# A helical minibinder against Mu-like prophage protein gp16

The starting design is a 70-residue, three-helix minibinder that lies against a mostly helical surface of Mu-like prophage protein gp16 from Gammaproteobacteria. All structures and binding outcomes here come from computation, and none has been measured.

Target sequence: MTATNPNPRRSLITKIHIARTQLGMDDESYRANLAHYGNGKTSSTDMTIPELETVLEAFKKLGFKPVKKPGKGRLSPSSKQGPQDERSAIRAIWIFMHRAGFINDGSETALNSWVQRMTAQQNGGAGINEVQWLRGEDAAKTLNSLKRWARRCLFEDLKKRGYEPHPQDSYAYLLKRWERINGAML

Starting design: SDEAERFMEDFVRELIGFLHAGQDAEEGSEESRAVDEALDEFLDERLAMMEENFSAEEIVRRMDEALDNA

The predicted pose of the binder on its target:
């Protein structure tokens, strides 16, 4: 009966995610199981309804048995170099905030002034004068501070647009939602 | 609690919204796939938070109830 489920495909996707959570699958195990049961596809969004049904049935059966992880070998992932990655992320977020209209000045000079102020507050001292000099814990804390600020801007902008973001939604999720709205005219 | 129940109600409401989004779009179309991807991202974000307040069984029950009634 089609009247009680306007989109059977999306209900299957939802149940697969709930089953993944119930089974405790990490991302690698999840993608491996999707590929195994779903004709090599690693995303439920690429699957047909019959493929989704096969995956869901398989996940239901796995709830009675231990789930093996894919053949990753449990090696520690290679670390990206912390300070360099974090500084690039800081610049990228700063540029985004300027393009989104959340800040008026996207220049490196403005970013450096903000970095100096944040690190001075964090460390109780003179602060670090330029983003390129951020290292280790200072880089991580500064990135987190910028993400919290960007998250607040995204949250408030989504509310202004008539959406209801959840107070616990992460920066990454709010950003994806914001971008879809601005790209899709939703 | 009232807060937890509102949290579940918000989840279900948004989920129903995804089920209705783009109802006129053909399966497999660019519009339909965009909604599917947004749903996938929503679930990845919210289910961890839902499990802090509700068992997976209760989440499935509420989802199934909403799907049957929507």
């Amino acid at each position: 009966m089609t009247a009680t489920n306007p989109n059977p495909r999306r209900s299957l996707i939802t149940k697969i995610h709930i089953a993944r959570t119930q089974l405790g699958m990490d991302d690698e195990s999840y993608r491996a199981n999707l590929a195994h049961y779903g004709n090599g596809k690693t995303s439920s969004t690429d699957m047909t309804i019959p493929e989704l049904e096969t995956v869901l049935e398989a996940f239901k059966k796995l709830g009675f048995k231990p789930v093996k992880k894919p053949g990753k070998g449990r090696l520690s992932p290679s670390s990206k170099q912390g300070p360099q990655d974090e500084r690039s992320a800081i610049r990228a977020i700063w540029i985004f905030m300027h393009r989104a209209g959340f800040i008026n000045d996207g220049s490196e000079t403005a970013l450096n002034s903000w970095v100096q102020r944040m690190t001075a507050q964090q460390n109780g001292g003179a602060g670090i004068n330029e983003v390129q000099w951020l290292r280790g814990e200072d880089a991580a804390k500064t990135l987190n501070s910028l993400k919290r600020w960007a998250r607040r801007c995204l949250f408030e902008d989504l509310k202004k647009r008539g959406y209801e973001p959840h107070p616990q939604d992460s920066y990454a999720y709010l950003l994806k939602r914001w971008e879809r709205i601005n790209g899709a005219m939703l | 609690s009232d807060e937890a129940e509102r949290f579940m109600e918000d989840f279900v409401r948004e989920l129903i919204g995804f089920l209705h989004a783009g109802q006129d779009a053909e399966e497999g179309s660019e519009e339909s796939r965009a909604v599917d991807e947004a749903l996938d991202e929503f679930l990845d974000e919210r289910l961890a938070m839902m499990e802090e307040n509700f068992s997976a069984e209760e989440i499935v029950r509420r989802m199934d109830e909403a799907l049957d009634n929507a």

Binder helix 2 runs along the site, presenting Asp36 to target Arg9 and Arg10, Asp40 to target His17, and Asp44 to target Arg20. Helix 1 rests against target Pro6, Arg10 and Thr14, while helix 3 covers target Lys15 and Ile18.

Each round makes substitutions in the template, the best design so far, and is judged against it. Substitutions always refer to the binder.

## Around target Arg10 and along helix 2

Round 1 makes Ser32Thr, Asp36Leu, Leu39Arg and Leu43Met. In the template, Ser32 hydrogen-bonds to target Arg10, Asp36 forms salt bridges with target Arg9 and Arg10, Leu39 leans on target Arg10, and Leu43 covers target Thr14 and His17. The modelled interaction gets weaker, and no reliable pose emerges. Removing an acid and adding an arginine beside the target's arginines probably spoils the charge match.

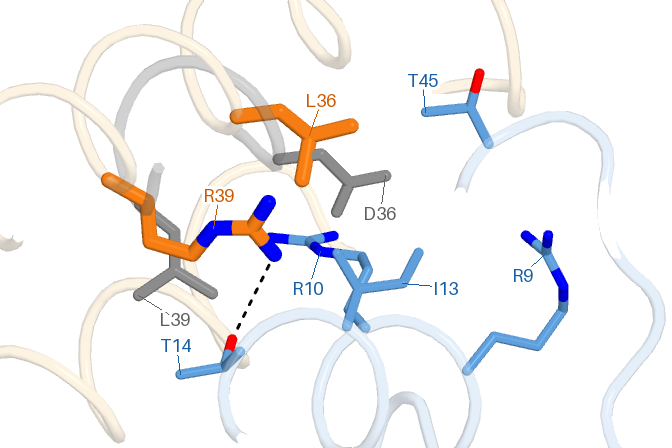
Asp36Leu and Leu39Arg near target Arg9, Arg10 and Thr45, with old side chains gray, new ones orange and target residues blue. Here and below, any dashes link polar atoms that lie close in one sampled model; some don't hold up in repeat predictions, and the text doesn't count them.

Round 2 tries Gln23Ile, Asp36Trp, Asp44Gln and Glu51Asp. Gln23 grazes target Pro6, Asp36 and Asp44 pair with target arginines, and Glu51 rests on target Thr21. The calculation strongly disfavors the variant and cannot place it with confidence. A bulky, uncharged tryptophan at position 36 is a plausible cause, though it is not tested alone.

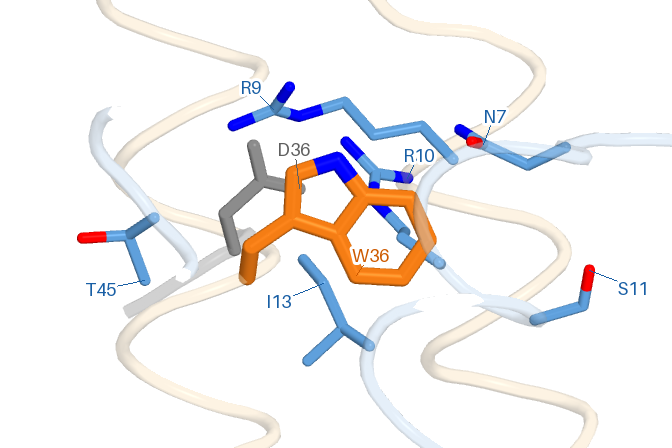
Asp36Trp laid onto the template's pose, near target Arg9, Arg10 and Thr45.

Round 3 combines Gln23Val, Glu27Tyr, Leu39Phe and Glu51Thr. Gln23 brushes target Pro6, and Glu27 target Arg9 and Ile49, while Leu39 and Glu51 lie against target Arg10 and Thr21 respectively. The predicted interaction weakens. The pose is uncertain, so contacts cannot show why.

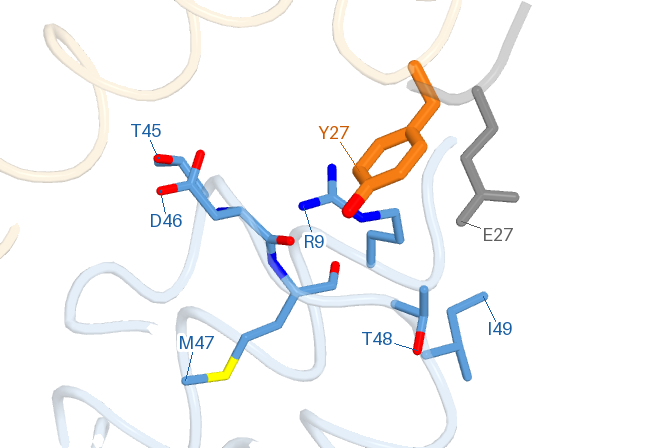
Glu27Tyr with target Arg9, Asp46 and Ile49.

Round 4 introduces Ala21Glu, Arg33Gln, Arg46Ala and Asp64Trp. The Ala21 backbone hydrogen-bonds to target Arg10, and Arg33 just reaches target Asp46. Arg46 meets target His166 and Asp169, and Asp64 pairs with target Lys15. The modelled interaction becomes much weaker, with no dependable pose. Lost salt bridges may contribute, as may crowding of the loop beside target Arg10.

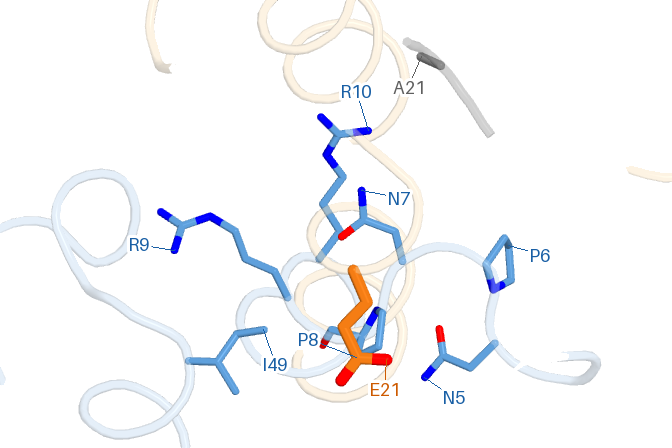
Ala21Glu laid onto the template's pose, near target Pro6, Asn7 and Arg10.

Round 5 makes Ala34Ser, Val35Phe, Ala38Val and Glu45Arg. Both alanines skim target Arg180, and Val35 sits against target Arg10. Glu45 hydrogen-bonds to target Ser170, touches target Tyr173 and lies near the like-charged target Asp169. This set is disfavored by the calculation, and its placement is unresolved. Phenylalanine may be too large for the space beside target Arg10.

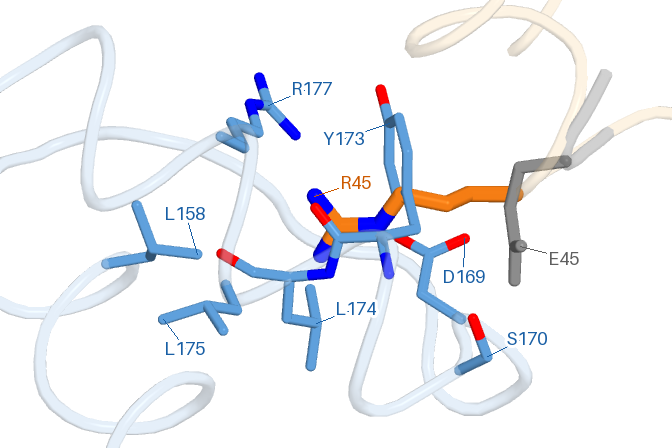
Glu45Arg laid onto the template's pose, near target Asp169, Ser170 and Tyr173.

Round 6 tests Leu15Ile, Asp36Ile, Asp40Ser and Phe42Met. Leu15 touches target Thr14, Asp36 pairs with target Arg9 and Arg10, Asp40 hydrogen-bonds to target His17, and Phe42 grazes target Tyr173. The computed interaction is weaker, without a trustworthy pose. Every replacement of Asp36 has fared poorly, which suggests that its charge matters, although other substitutions always accompany it. The starting design remains the template.

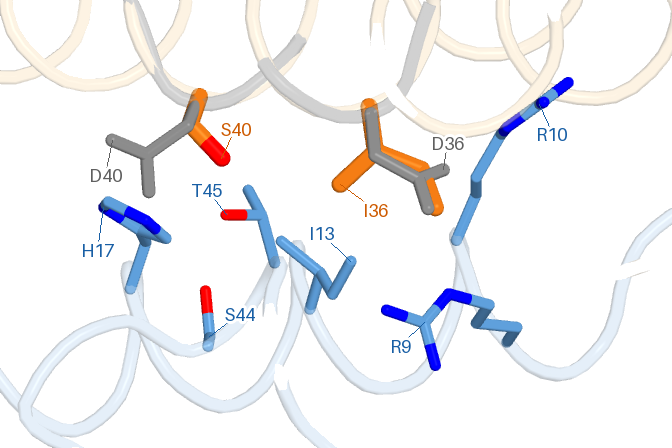
Asp36Ile and Asp40Ser laid onto the template's pose, near target Arg9, Arg10 and His17.

## The interface rim and target His17

Round 7 pairs Phe18Leu with Met49Ile. Phe18 hydrogen-bonds through its backbone to target Arg10, and Met49 lightly touches target His166 and Gln168. The modelled interaction gets much stronger, and both substitutions enter the template.

Leu18 only brushes target Arg10 and Arg177, and Ile49 has no lasting target contact. The binder shifts, however: Asp40 gains a hydrogen bond to target Ser44, and Asp44 gains a salt bridge to target Arg31 while approaching the like-charged target Asp27. Leu15 leaves target Thr14, His20 leaves target Pro6, and the Ser32 backbone releases target Arg10. The benefit seems indirect, perhaps through altered packing of the binder's helices, and cannot be assigned to either substitution.

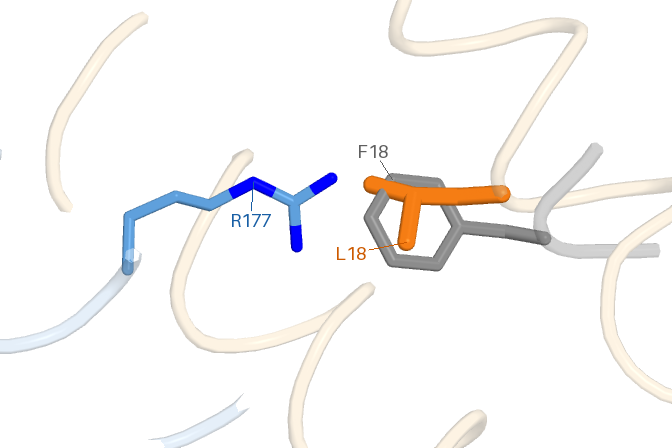
Phe18Leu with target Arg177.

Round 8 makes Glu30Pro, Arg33Lys, Leu47Ile and Ala56Pro. Glu30 has no stable partner, Arg33 grazes target Thr45, Leu47 rests on target His17, and Ala56 on target Thr21. The calculation favors this variant, which becomes the template.

Lys33 hydrogen-bonds to the backbone of target Thr45 and pairs with target Asp46. Ile47 and Pro56 touch the target only lightly, and Pro30 has no steady contact. In the shifted pose, Leu15 and His20 regain their packing, and Leu19 bonds backbone to backbone with target Asn7. These gains may explain the result, and prolines near helix starts may also steady the fold.

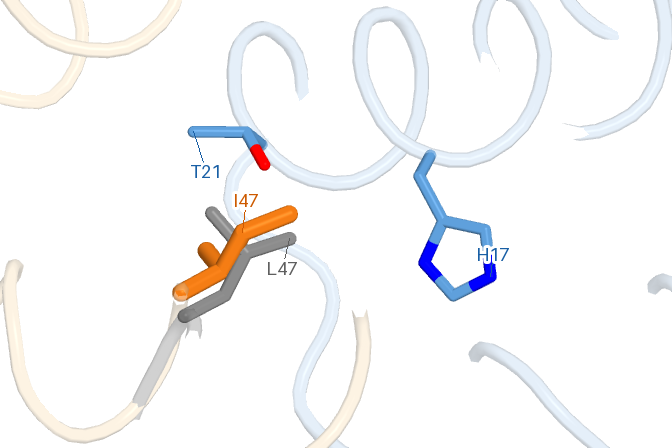
Leu47Ile near target His17 and Thr21, with the old binder laid onto the new pose.

Round 9 tries Lys33Arg, Glu41Arg, Asp44Glu and Asp64Gln. Lys33 holds target Thr45 and Asp46, Glu41 has no regular contact, Asp44 bridges to target Arg20 and Arg31, and Asp64 touches target Val67. The predicted interaction strengthens, and all four are carried forward.

The restored Arg33 only skims target Asp46, Arg41 finds no steady partner, and Gln64 stays on target Val67. Glu44 keeps the salt bridge to target Arg31 and lies against target His17. Its extra reach may help, as may a neutral residue beside the nonpolar valine, but the contacts do not single out a cause.

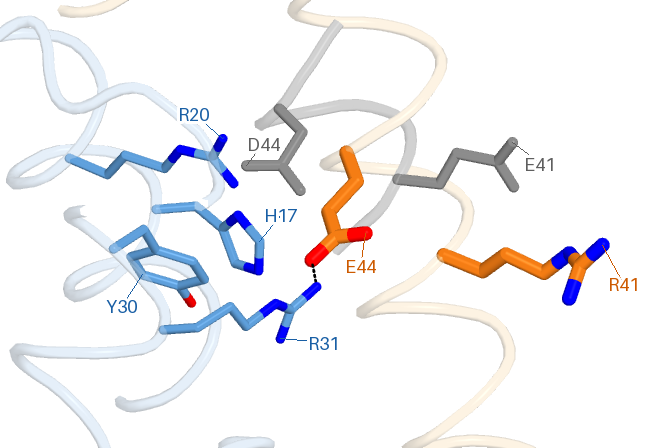
Asp44Glu and Glu41Arg with target His17, Arg20, Tyr30 and Arg31.

## The surface around target Thr14 and Ile18

Round 10 introduces Glu51Gln, Met63Phe, Gln64Tyr and Asp68Leu. Glu51 grazes target Thr21, Met63 covers target Ile18, Gln64 meets target Val67, and Asp68 has no steady partner. The result is a much weaker modelled interaction.

Gln51 and Phe63 keep the old contacts, Tyr64 spreads over target Ile18, Phe64, Pro66 and Val67, and Leu68 reaches target Pro70. Meanwhile the pose moves, and His20 loses a hydrogen bond to target Thr4. The contacts do not readily explain so large a drop, but they show that added hydrophobic packing need not improve a prediction.

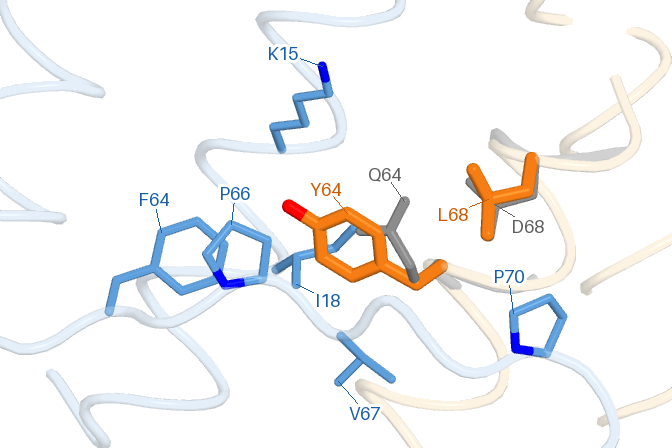
Gln64Tyr and Asp68Leu near target Ile18, Phe64, Val67 and Pro70, with the old binder laid onto the new pose.

Round 11 combines Arg13Leu, Glu37Asp, Leu43Glu and Ile59Ala. Arg13 brushes target Asp169, Glu37 rests on target Thr45, Leu43 on target Thr14 and His17, and Ile59 on target Thr21. The variant is strongly disfavored by the calculation and has no reliable pose. Burying a charge at position 43 is a likely cost, and shortening Ile59 may remove useful packing.

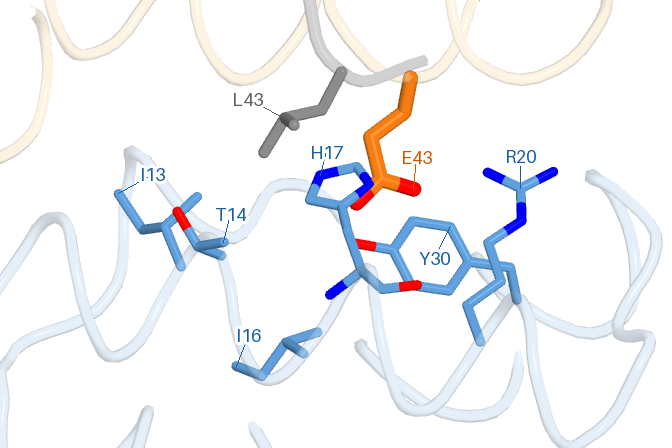
Leu43Glu laid onto the template's pose, near target Ile13, Thr14 and His17.

Round 12 makes Asp40Glu, Pro56Ser, Val60Ala and Asp68Ala. Asp40 hydrogen-bonds to target His17 and Ser44, Pro56 skims target Thr21, and Asp68 lacks a partner. Val60 nestles among target Ile18, Thr21, Gln22 and Val67. The modelled interaction gets weaker.

Glu40 preserves the hydrogen bonds and Ser56 settles on target Thr21, but Ala60 retains only target Gln22. As the binder shifts, Gln64 gains contacts while Leu43 leaves target Thr14. Thinner nonpolar packing is a reasonable explanation.

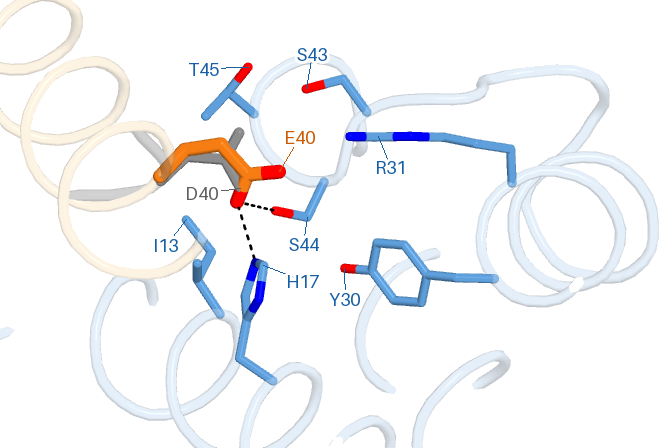
Asp40Glu near target His17, Ser44 and Thr45, with the old binder laid onto the new pose.

## Target Arg31 and the target's N-terminal segment

Round 13 pairs Ser32Pro with Glu44Gln. Ser32 hydrogen-bonds to target Arg10, and Glu44 engages target His17 and Arg31. The computed interaction is essentially unchanged, and the template stays. Pro32 only grazes target Arg10, His20 loses its bonds to target Thr4, and Gln44 hydrogen-bonds to target Arg20, Asp27 and Arg31. A neutral amide may suit this patch of mixed charge, though gains and losses could be cancelling.

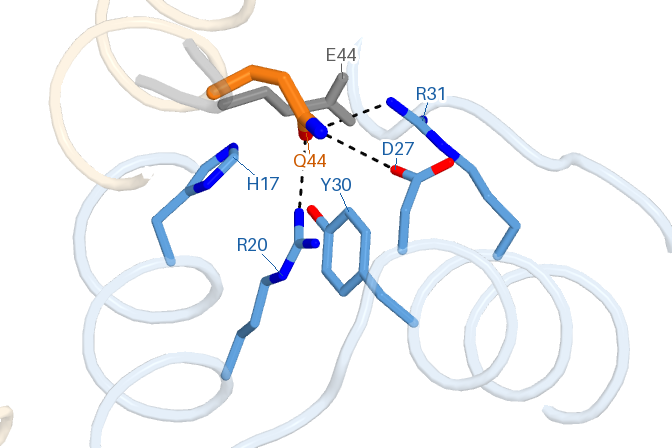
Glu44Gln with target His17, Arg20, Asp27 and Arg31.

Round 14 tests Ser1Ala, Arg6Gln, Glu27Asp and Ile47Leu. Ser1 has no stable contact, and the others have only faint ones: Arg6 with target Tyr173, Glu27 with target Asn7 and Arg9, and Ile47 with target His17 and Thr21. The predicted interaction weakens sharply.

Leu47 lies against target His17, while the other new residues hold no steady contact. The pose shifts, costing Leu15 its packing on target Thr14, and Leu19 and His20 their bonds to the target backbone. Returning to leucine at position 47 may tilt helix 1 away, partly reversing round 8, but neither round isolates that position.

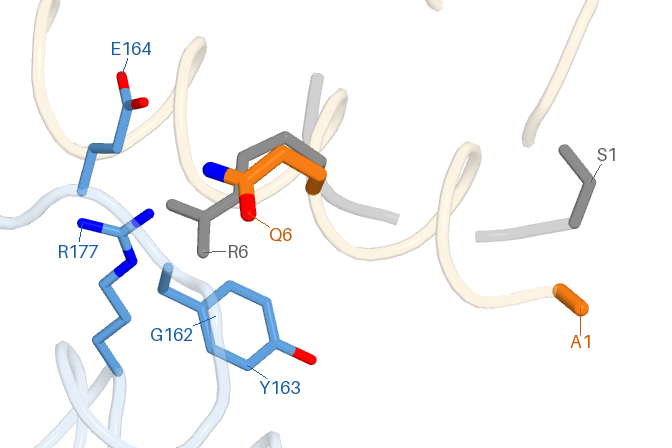
Arg6Gln and Ser1Ala with target Tyr163, Glu164 and Arg177, the old binder laid onto the new pose.

Round 15 makes Leu19Val, Ser32Asn, Glu44Lys and Ala70Lys. Leu19 contacts target Asn7 and Arg10, Ser32 bonds to target Arg10, Glu44 pairs with target Arg31, and Ala70 touches target Pro6. The calculation disfavors the combination.

In a shifted pose, Val19 keeps its backbone bond but trades target Arg10 for target Pro6. Asn32 still bonds to target Arg10, Lys70 has no lasting contact, and Ile59 leaves target Thr21. Lys44 pairs with target Asp27 but sits near target Arg31, where repulsion may outweigh the new salt bridge.

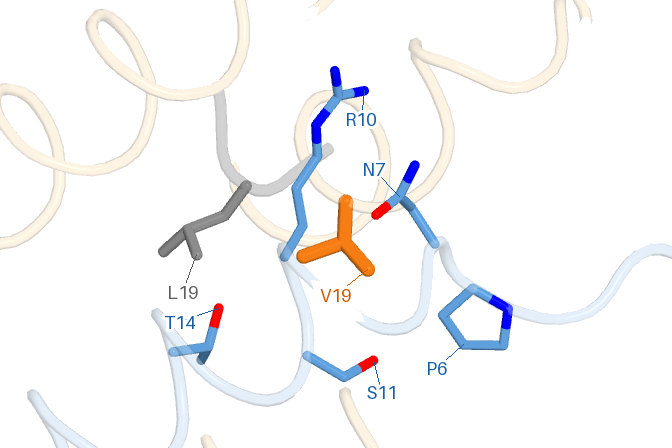
Leu19Val with target Pro6, Asn7 and Arg10.

Round 16 pairs Leu15Arg with Arg33Asn. Leu15 rests on target Thr14, and Arg33 just reaches target Asp46. The modelled interaction gets much weaker, and the binder cannot be placed reliably. A charged side chain at position 15 probably disrupts nonpolar packing, although asparagine, a poor helix former, may contribute.

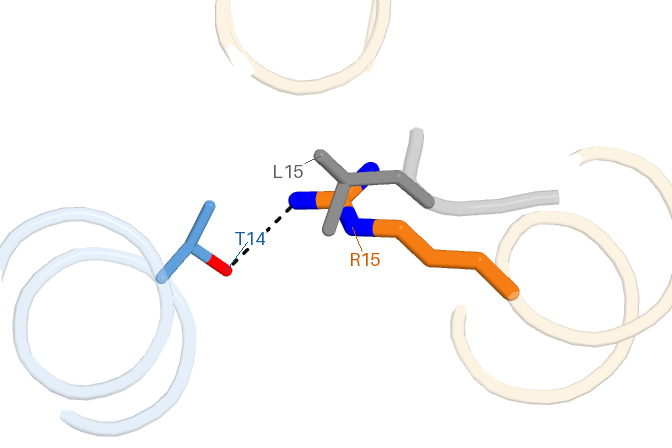
Leu15Arg with target Thr14.

## The whole interface

The best design is the template from round 9, with a much stronger predicted interaction than the start and a confidently modelled interface. It carries Phe18Leu, Glu30Pro, Glu41Arg, Asp44Glu, Leu47Ile, Met49Ile, Ala56Pro and Asp64Gln.

Final design: SDEAERFMEDFVRELIGLLHAGQDAEEGSPESRAVDEALDRFLEERIAIMEENFSPEEIVRRMQEALDNA

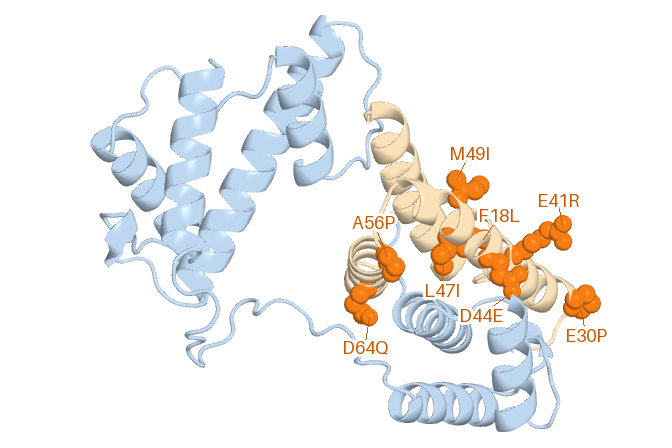
The final complex, with the target pale blue, the binder pale orange and side chains that differ from the start as orange spheres.

The predictions favor an acidic face on helix 2, with Asp36 against target Arg9 and Arg10, and Asp40 bonded to target His17 and Ser44. At binder position 44, beside target Arg31, they favor glutamate and appear to tolerate glutamine.

They also favor moderately sized nonpolar side chains alongside that face: Leu39 on target Arg10 and Ile13, Leu15 and Leu43 on target Thr14, and Ile59, Val60 and Met63 over target Ile18 and Thr21. Binder Leu19 and His20 hold the target's N-terminal loop. Binder Leu18 and Ile49 are worth keeping together despite their sparse contacts.

Because substitutions always come in groups, the cautions are inferences. The predictions argue against a hydrophobic residue at binder position 36, a charge at 15, 39 or 43, lysine at 44, trimming 59 or 60 to alanine, and loading helix 3 with large aromatic rings.